A minibinder for a PadR family regulator from Methanobacterium

The target is a PadR family transcriptional regulator from Methanobacterium, and the sequence used may be just one domain of it. The site is mostly helical and mixes aliphatic, aromatic and charged side chains. All structures and binding effects described here are computed, and none has been measured.

Target sequence: MSRSGIKQENLKDIHDKIEEIKGLNSLKMWILHVLEHGPKNGVEIMDAVGEHHNAFYNHINENILPPGHGNKQENVKWEFKKPLPGSVYPMLKKMVNENLIIKQHDGRYNITEGGLEIVYKIFGFPKDTNDESNREKAVKYALSEISVCILYLEDVQKEQLVYHKDLIVSLVERLKKIQDLIES

Starting binder, 89 residues: GMDEYLRRMGSDPAGPKVLGSPSGFRLVTAQAFVFELMRSRPAADRARFERLLDRQIAQMKRAARRGDDLEPVVDEQLDQLLDFLDAIA

A model of the two together, with the target as the first chain:
């Protein structure tokens, strides 16, 4: 499982991420991506998807394409448009019905724990988010995953765990460092 | 690496249209994961992946020039990435 985003990923983790991407459509993936950082209404979602796309394209144009070949940026720039209400609002309704997002009383959509699991499986845990609620959800999710893994290990035969003593000691030391940070 | 792939995709007039589409985001995200994996794989695996990318670039540019719906093409190319990963496992 590659949700941590902390270490270089192995082949199984990459396979799992691509399977998750395959289960989405492009618009759903964009909507989840932009809601990771906090609630947005439909207009803000359309704008954020357009802004994210333009930033991605501008990065490529400025840093990847040779300067002598940059004459075509004007054609690509105006051809990409933010997604339209006719596609976005039906998808938002579908995603609410799937419990990936909720519609708040103020008309903004917010990503659920279920939606965040998909985002974390694909993109890993956020390194920078402005929304305290989503940051708290990420921490809770990470701790929950650790807890589940520990429950599994508690039931493994001692003889099998001895194989991995050094790794277990290392994990204890890393958790202790985290504990020490919060007690200072 | 991924920068080189993006440069090759963007060197053709159809390439920026693919990269800028919602469909392009899904595919590029998946391809970036495989690029990162290839940093630690044998040269033979990297060469095989580059040949797959060549085919994927050509296919996607043709579909974009024709004005085809890109979602089915992205789905097929995601399957090709999964098949590749199975083959080098």

The starting binder is the first working design. Each mutant is made from the working design and compared with it, and every swap is in the binder.

Mutant 1. F25W enlarges a helix 3 ring that rests against the target's Met29, Trp30, His33 and Phe123. The swap is expected to lower affinity sharply. No reliable bound structure emerges, so the cause is uncertain, but the indole may fit poorly among its present neighbours.

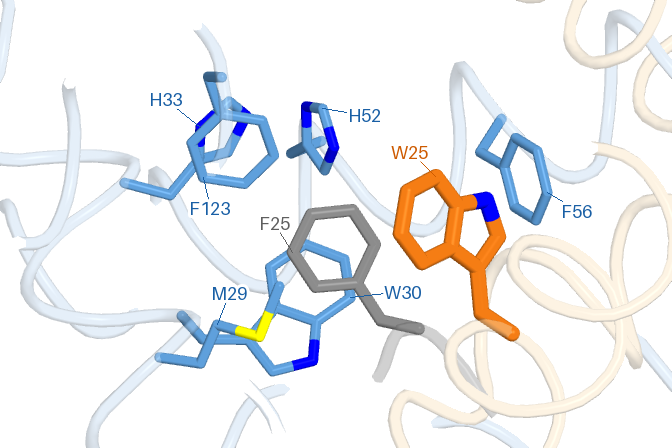
F25W overlaid on the earlier pose near the target's Met29, Trp30, His33 and Phe123, with the old side chain gray, the new one orange and target residues blue. Throughout, dashed lines are the polar contacts of just the one model drawn; the text counts only contacts that most of the models share.

Mutant 2. E71L replaces a helix 5 glutamate that hydrogen-bonds to the target's Ser26, including its backbone. In simulations, the mutant is predicted to bind far less favorably than the working design. Its placement is uncertain, but a leucine side chain cannot form those bonds, which probably explains the loss.

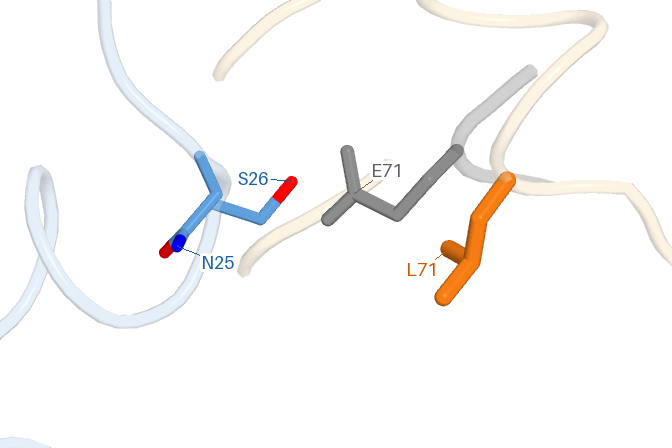
E71L overlaid on the earlier pose, beside the target's Asn25 and Ser26.

Mutant 3. S40Y changes a helix 3 serine with no lasting target contact. The predicted grip is much looser than before. No clear binding mode appears, and the contacts do not explain why.

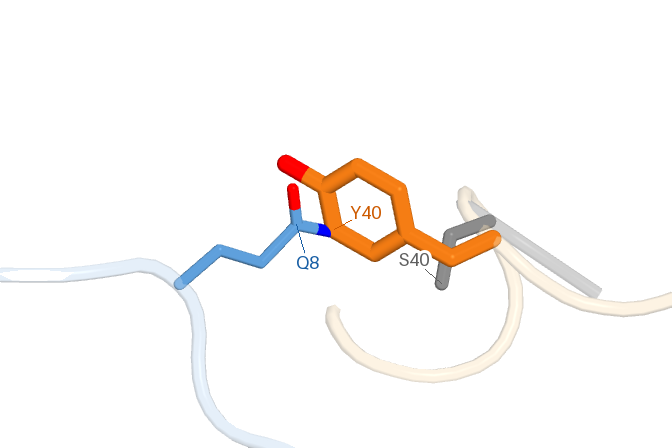
S40Y overlaid on the earlier pose, near the target's Gln8.

Mutant 4. L19M alters a helix 2 leucine that grazes the target's Phe56 and Ile60, while L85M alters a helix 5 leucine lying against its Ile14 and His15. The pair is expected to lower affinity, and the complex is poorly defined. Flexible methionine may fit less snugly than branched leucine, though neither swap can be blamed individually.

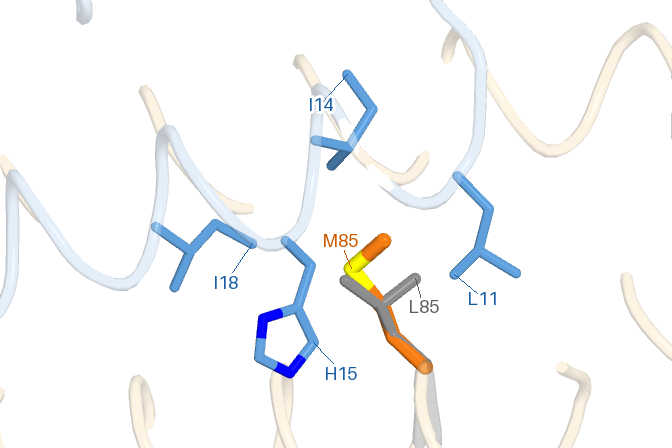
L85M overlaid on the earlier pose, among the target's Leu11, Ile14, His15 and Ile18.

Mutant 5. L19S puts a small polar side chain in place of the leucine that brushes the target's Phe56 and Ile60. The modelled mutant binds much less favorably and has no dependable pose. Since the original contact is so light, Leu19 may matter partly by supporting the binder's own fold.

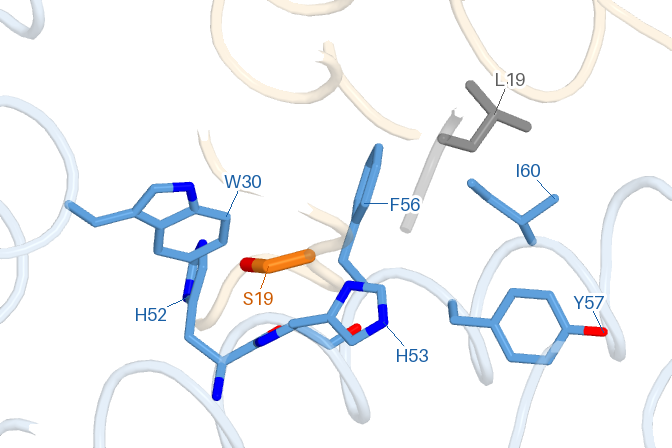
L19S overlaid on the earlier pose, near the target's Phe56, Tyr57 and Ile60.

Mutant 6. R26Y replaces a helix 3 arginine that hydrogen-bonds to the target backbone at Ile21, Lys22 and Leu24 and touches Ile21, Asn25, Ser26 and Met29. The computed grip is far looser, with the docking unresolved. Arginine can donate hydrogen bonds to several carbonyls at once, an arrangement tyrosine is unlikely to reproduce.

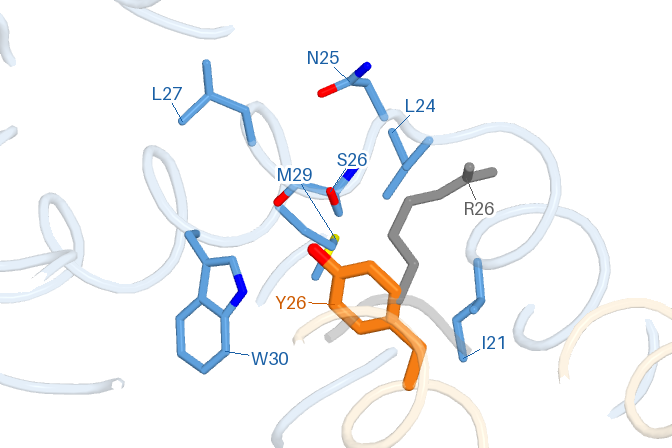
R26Y with the target's Ile21, Leu24, Asn25, Ser26 and Met29.

Mutant 7. F25V shrinks the side chain that meets the target's Met29, Trp30, His33 and Phe123. The swap is expected to lower affinity. The model offers no trustworthy new contacts, but valine is probably too short to span this largely aromatic patch.

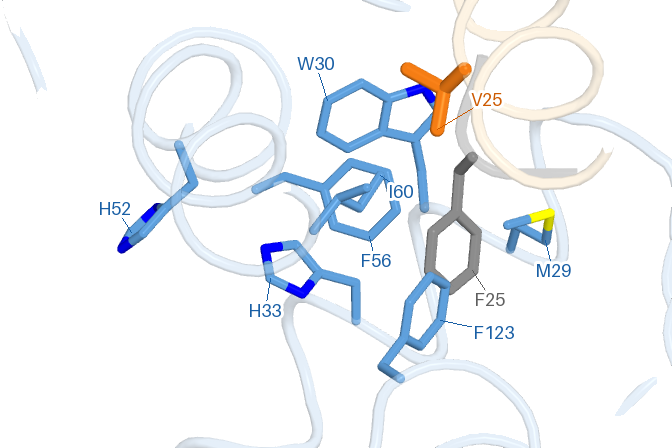
F25V with the target's Met29, Trp30, His33 and Phe123.

Mutant 8. A30L enlarges a helix 3 alanine that touches the target's Ile18. In simulations, the mutant is predicted to bind far less favorably and finds no convincing position. The space may admit little more than a methyl group.

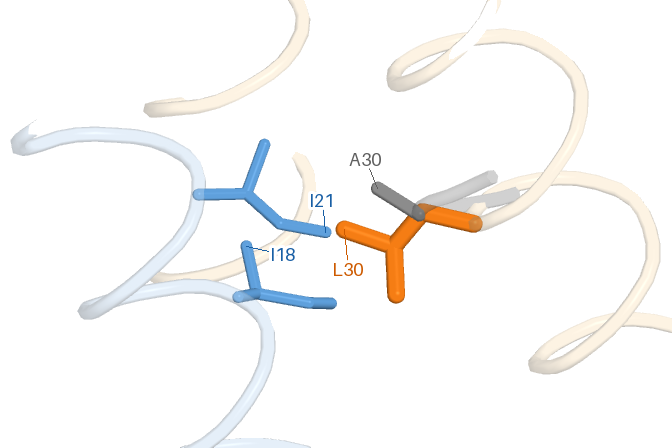
A30L overlaid on the earlier pose, beside the target's Ile18 and Ile21.

Mutant 9. F25W, at the ring facing the target's Met29, Trp30, His33 and Phe123, is combined with V28Y, at a helix 3 valine touching its Phe56. The predicted grip is tighter, and this mutant becomes the working design. Trp25 keeps the old partners and adds the target's His52 and Phe56, while Tyr28 stays against Phe56. The binder's Ser23 loses a backbone hydrogen bond to the target's Ser26. Because F25W alone fares badly, Tyr28 appears to make the indole acceptable, perhaps by completing an aromatic cluster. V28Y is not tested alone.

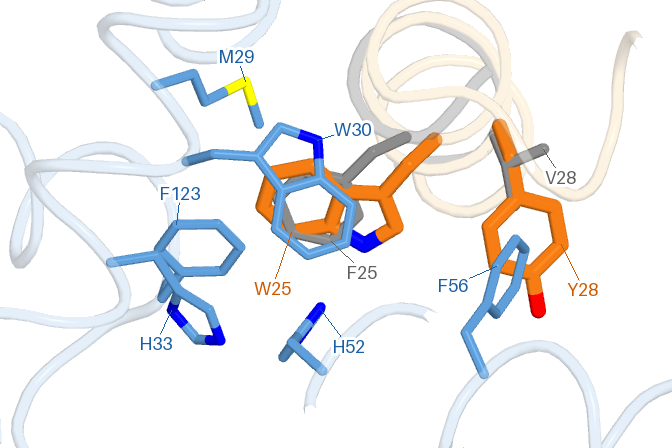
F25W and V28Y with the target's Met29, Trp30, His33, His52, Phe56 and Phe123.

Mutant 10. R26H replaces the arginine bonded to the target backbone at Ile21, Lys22 and Leu24, and Y28F removes the hydroxyl from the ring beside the target's Phe56. Together they are expected to lower affinity greatly, and the bound geometry is unclear. Histidine probably lacks arginine's reach, although the effects of the two swaps cannot be separated.

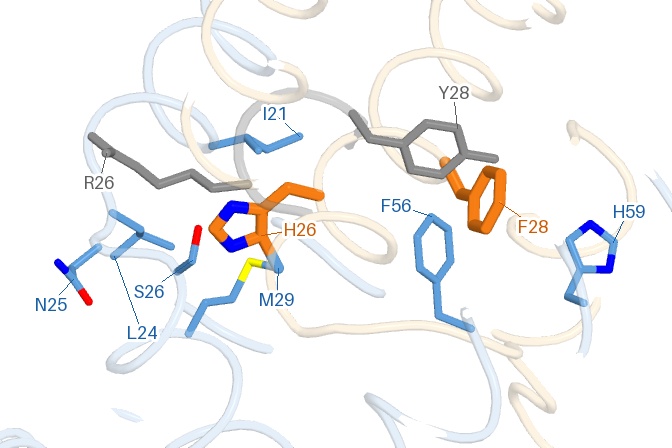
R26H and Y28F with the target's Ile21, Leu24, Ser26 and Phe56.

Mutant 11. L82F changes a helix 5 leucine nestled against the target's His15, Ile18 and Glu19. The modelled mutant binds much less favorably, without a credible pose. A broad, rigid ring may be too bulky between these helices.

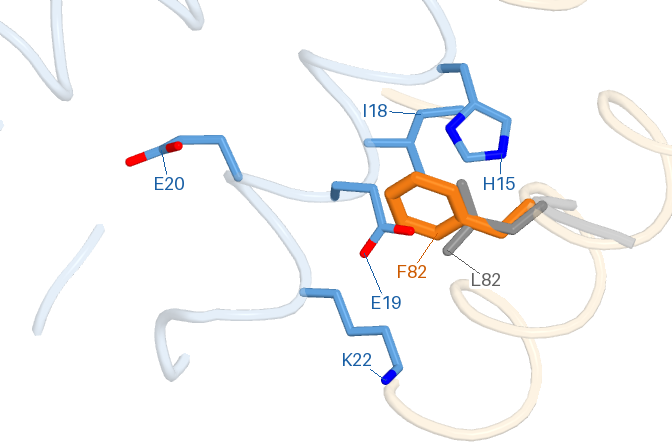
L82F overlaid on the earlier pose, near the target's His15, Ile18 and Glu19.

Mutant 12. R26Y, at the backbone-binding arginine, is paired with L78K, at a helix 5 leucine contacting the target's Ile21 and Lys22. The modelled grip is far looser, and no firm arrangement emerges. Losing the arginine could suffice, as mutant 6 suggests. Lys78 might also repel the target's Lys22, but that effect is not isolated.

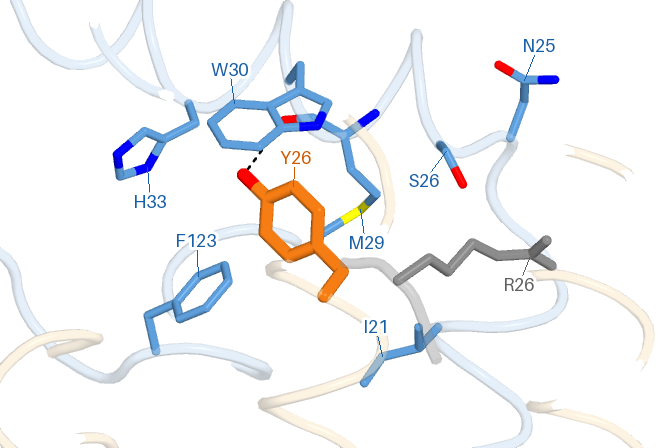
R26Y with the target's Ile21, Asn25, Ser26 and Met29.

Mutant 13. F33V trims a helix 3 ring lying across the target's Ile14, Lys17, Ile21 and Ile122, and L82F replaces the leucine against its His15, Ile18 and Glu19. The pair is expected to lower affinity steeply, with the placement again in doubt. L82F is already costly alone, so little can be concluded about Val33.

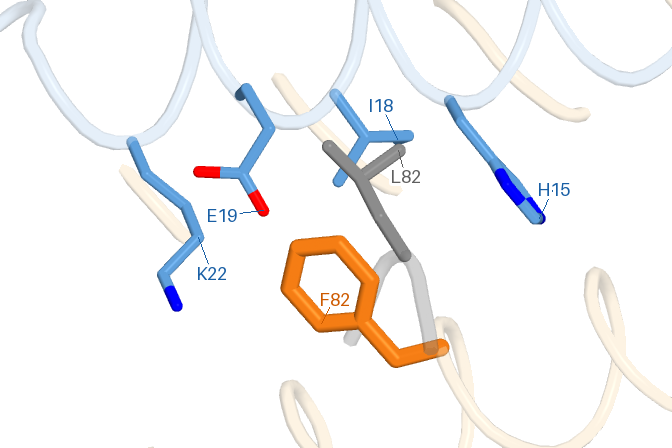
L82F with the target's His15, Ile18, Glu19 and Lys22.

Mutant 14. F33H substitutes a polar ring for the phenyl that touches the target's Ile14, Lys17, Ile21 and Ile122. In simulations, the mutant is predicted to bind more favorably, and it becomes the working design. The binder's His33 retains Ile14 and Lys17, gives up Ile21, and hydrogen-bonds to the backbone of Ile122. Elsewhere, the binder's Trp25 and Ala30 lose touch with the target's His52 and Ile18, respectively. The new bond plausibly outweighs the lost packing.

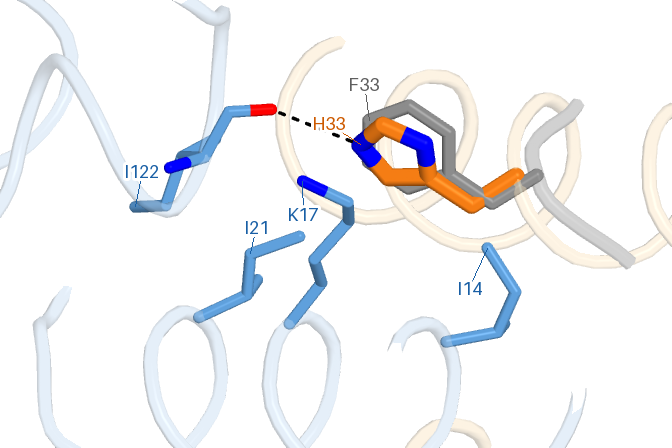
F33H with the target's Ile14, Lys17, Ile21 and Ile122.

Mutant 15. G24F adds a side chain at a helix 3 position with no persistent target contact. The predicted grip is tighter, and the swap is kept. Phe24 settles against the target's Phe56, which Trp25 also contacts in this model. The binder's Leu19 reaches the target's Leu65, and its Pro22 backbone hydrogen-bonds to the target's Trp30. The added ring likely extends the aromatic cluster, and replacing glycine may also steady the helix.

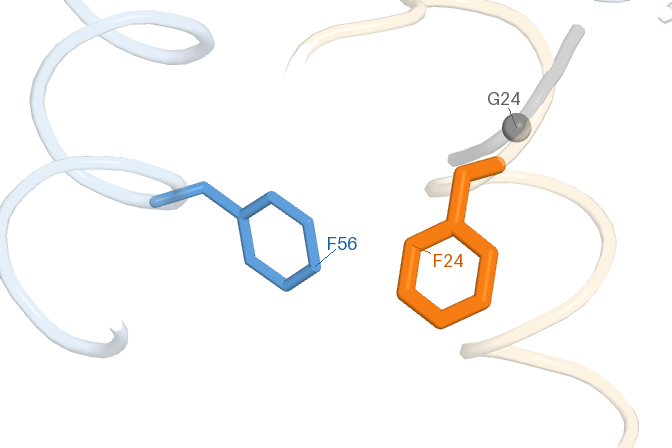
G24F beside the target's Phe56.

Mutant 15 is the best design overall, carrying G24F, F25W, V28Y and F33H. It is predicted to bind far better than the starting binder, with a confidently modelled interface.

Final binder: GMDEYLRRMGSDPAGPKVLGSPSFWRLYTAQAHVFELMRSRPAADRARFERLLDRQIAQMKRAARRGDDLEPVVDEQLDQLLDFLDAIA

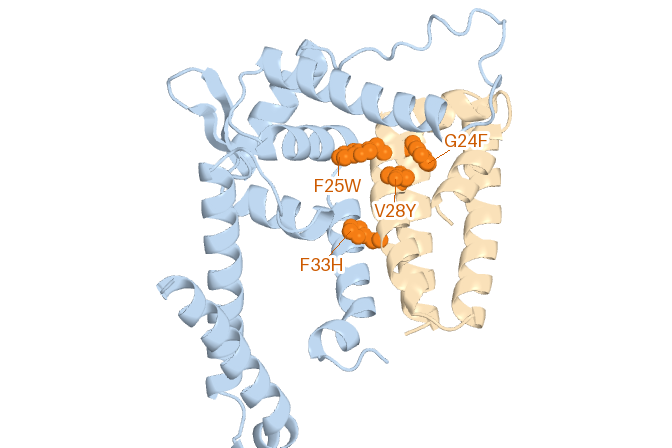
The final complex, with the target pale blue, the binder pale orange and side chains that differ from the start as orange spheres.

The predictions favor aromatic side chains at binder positions 24, 25 and 28, gathered around the target's Phe56, with tryptophan at 25 favored only alongside Tyr28. They also favor precise polar partners: Arg26 for the target backbone at Ile21, Lys22 and Leu24, Glu71 for the target's Ser26, and histidine at 33 for the backbone of its Ile122. Along the target helix bearing Ile14, Ile18 and Ile21, they favor alanine at binder position 30 and leucine at 82. The leucines at 78 and 85 also line this face, though neither is tested alone. Elsewhere, the models prefer keeping the binder's Leu19. They count against extra bulk at 30, 40 or 82, a small side chain at 19 or 25, and giving up the hydrogen bonds made from 26 and 71.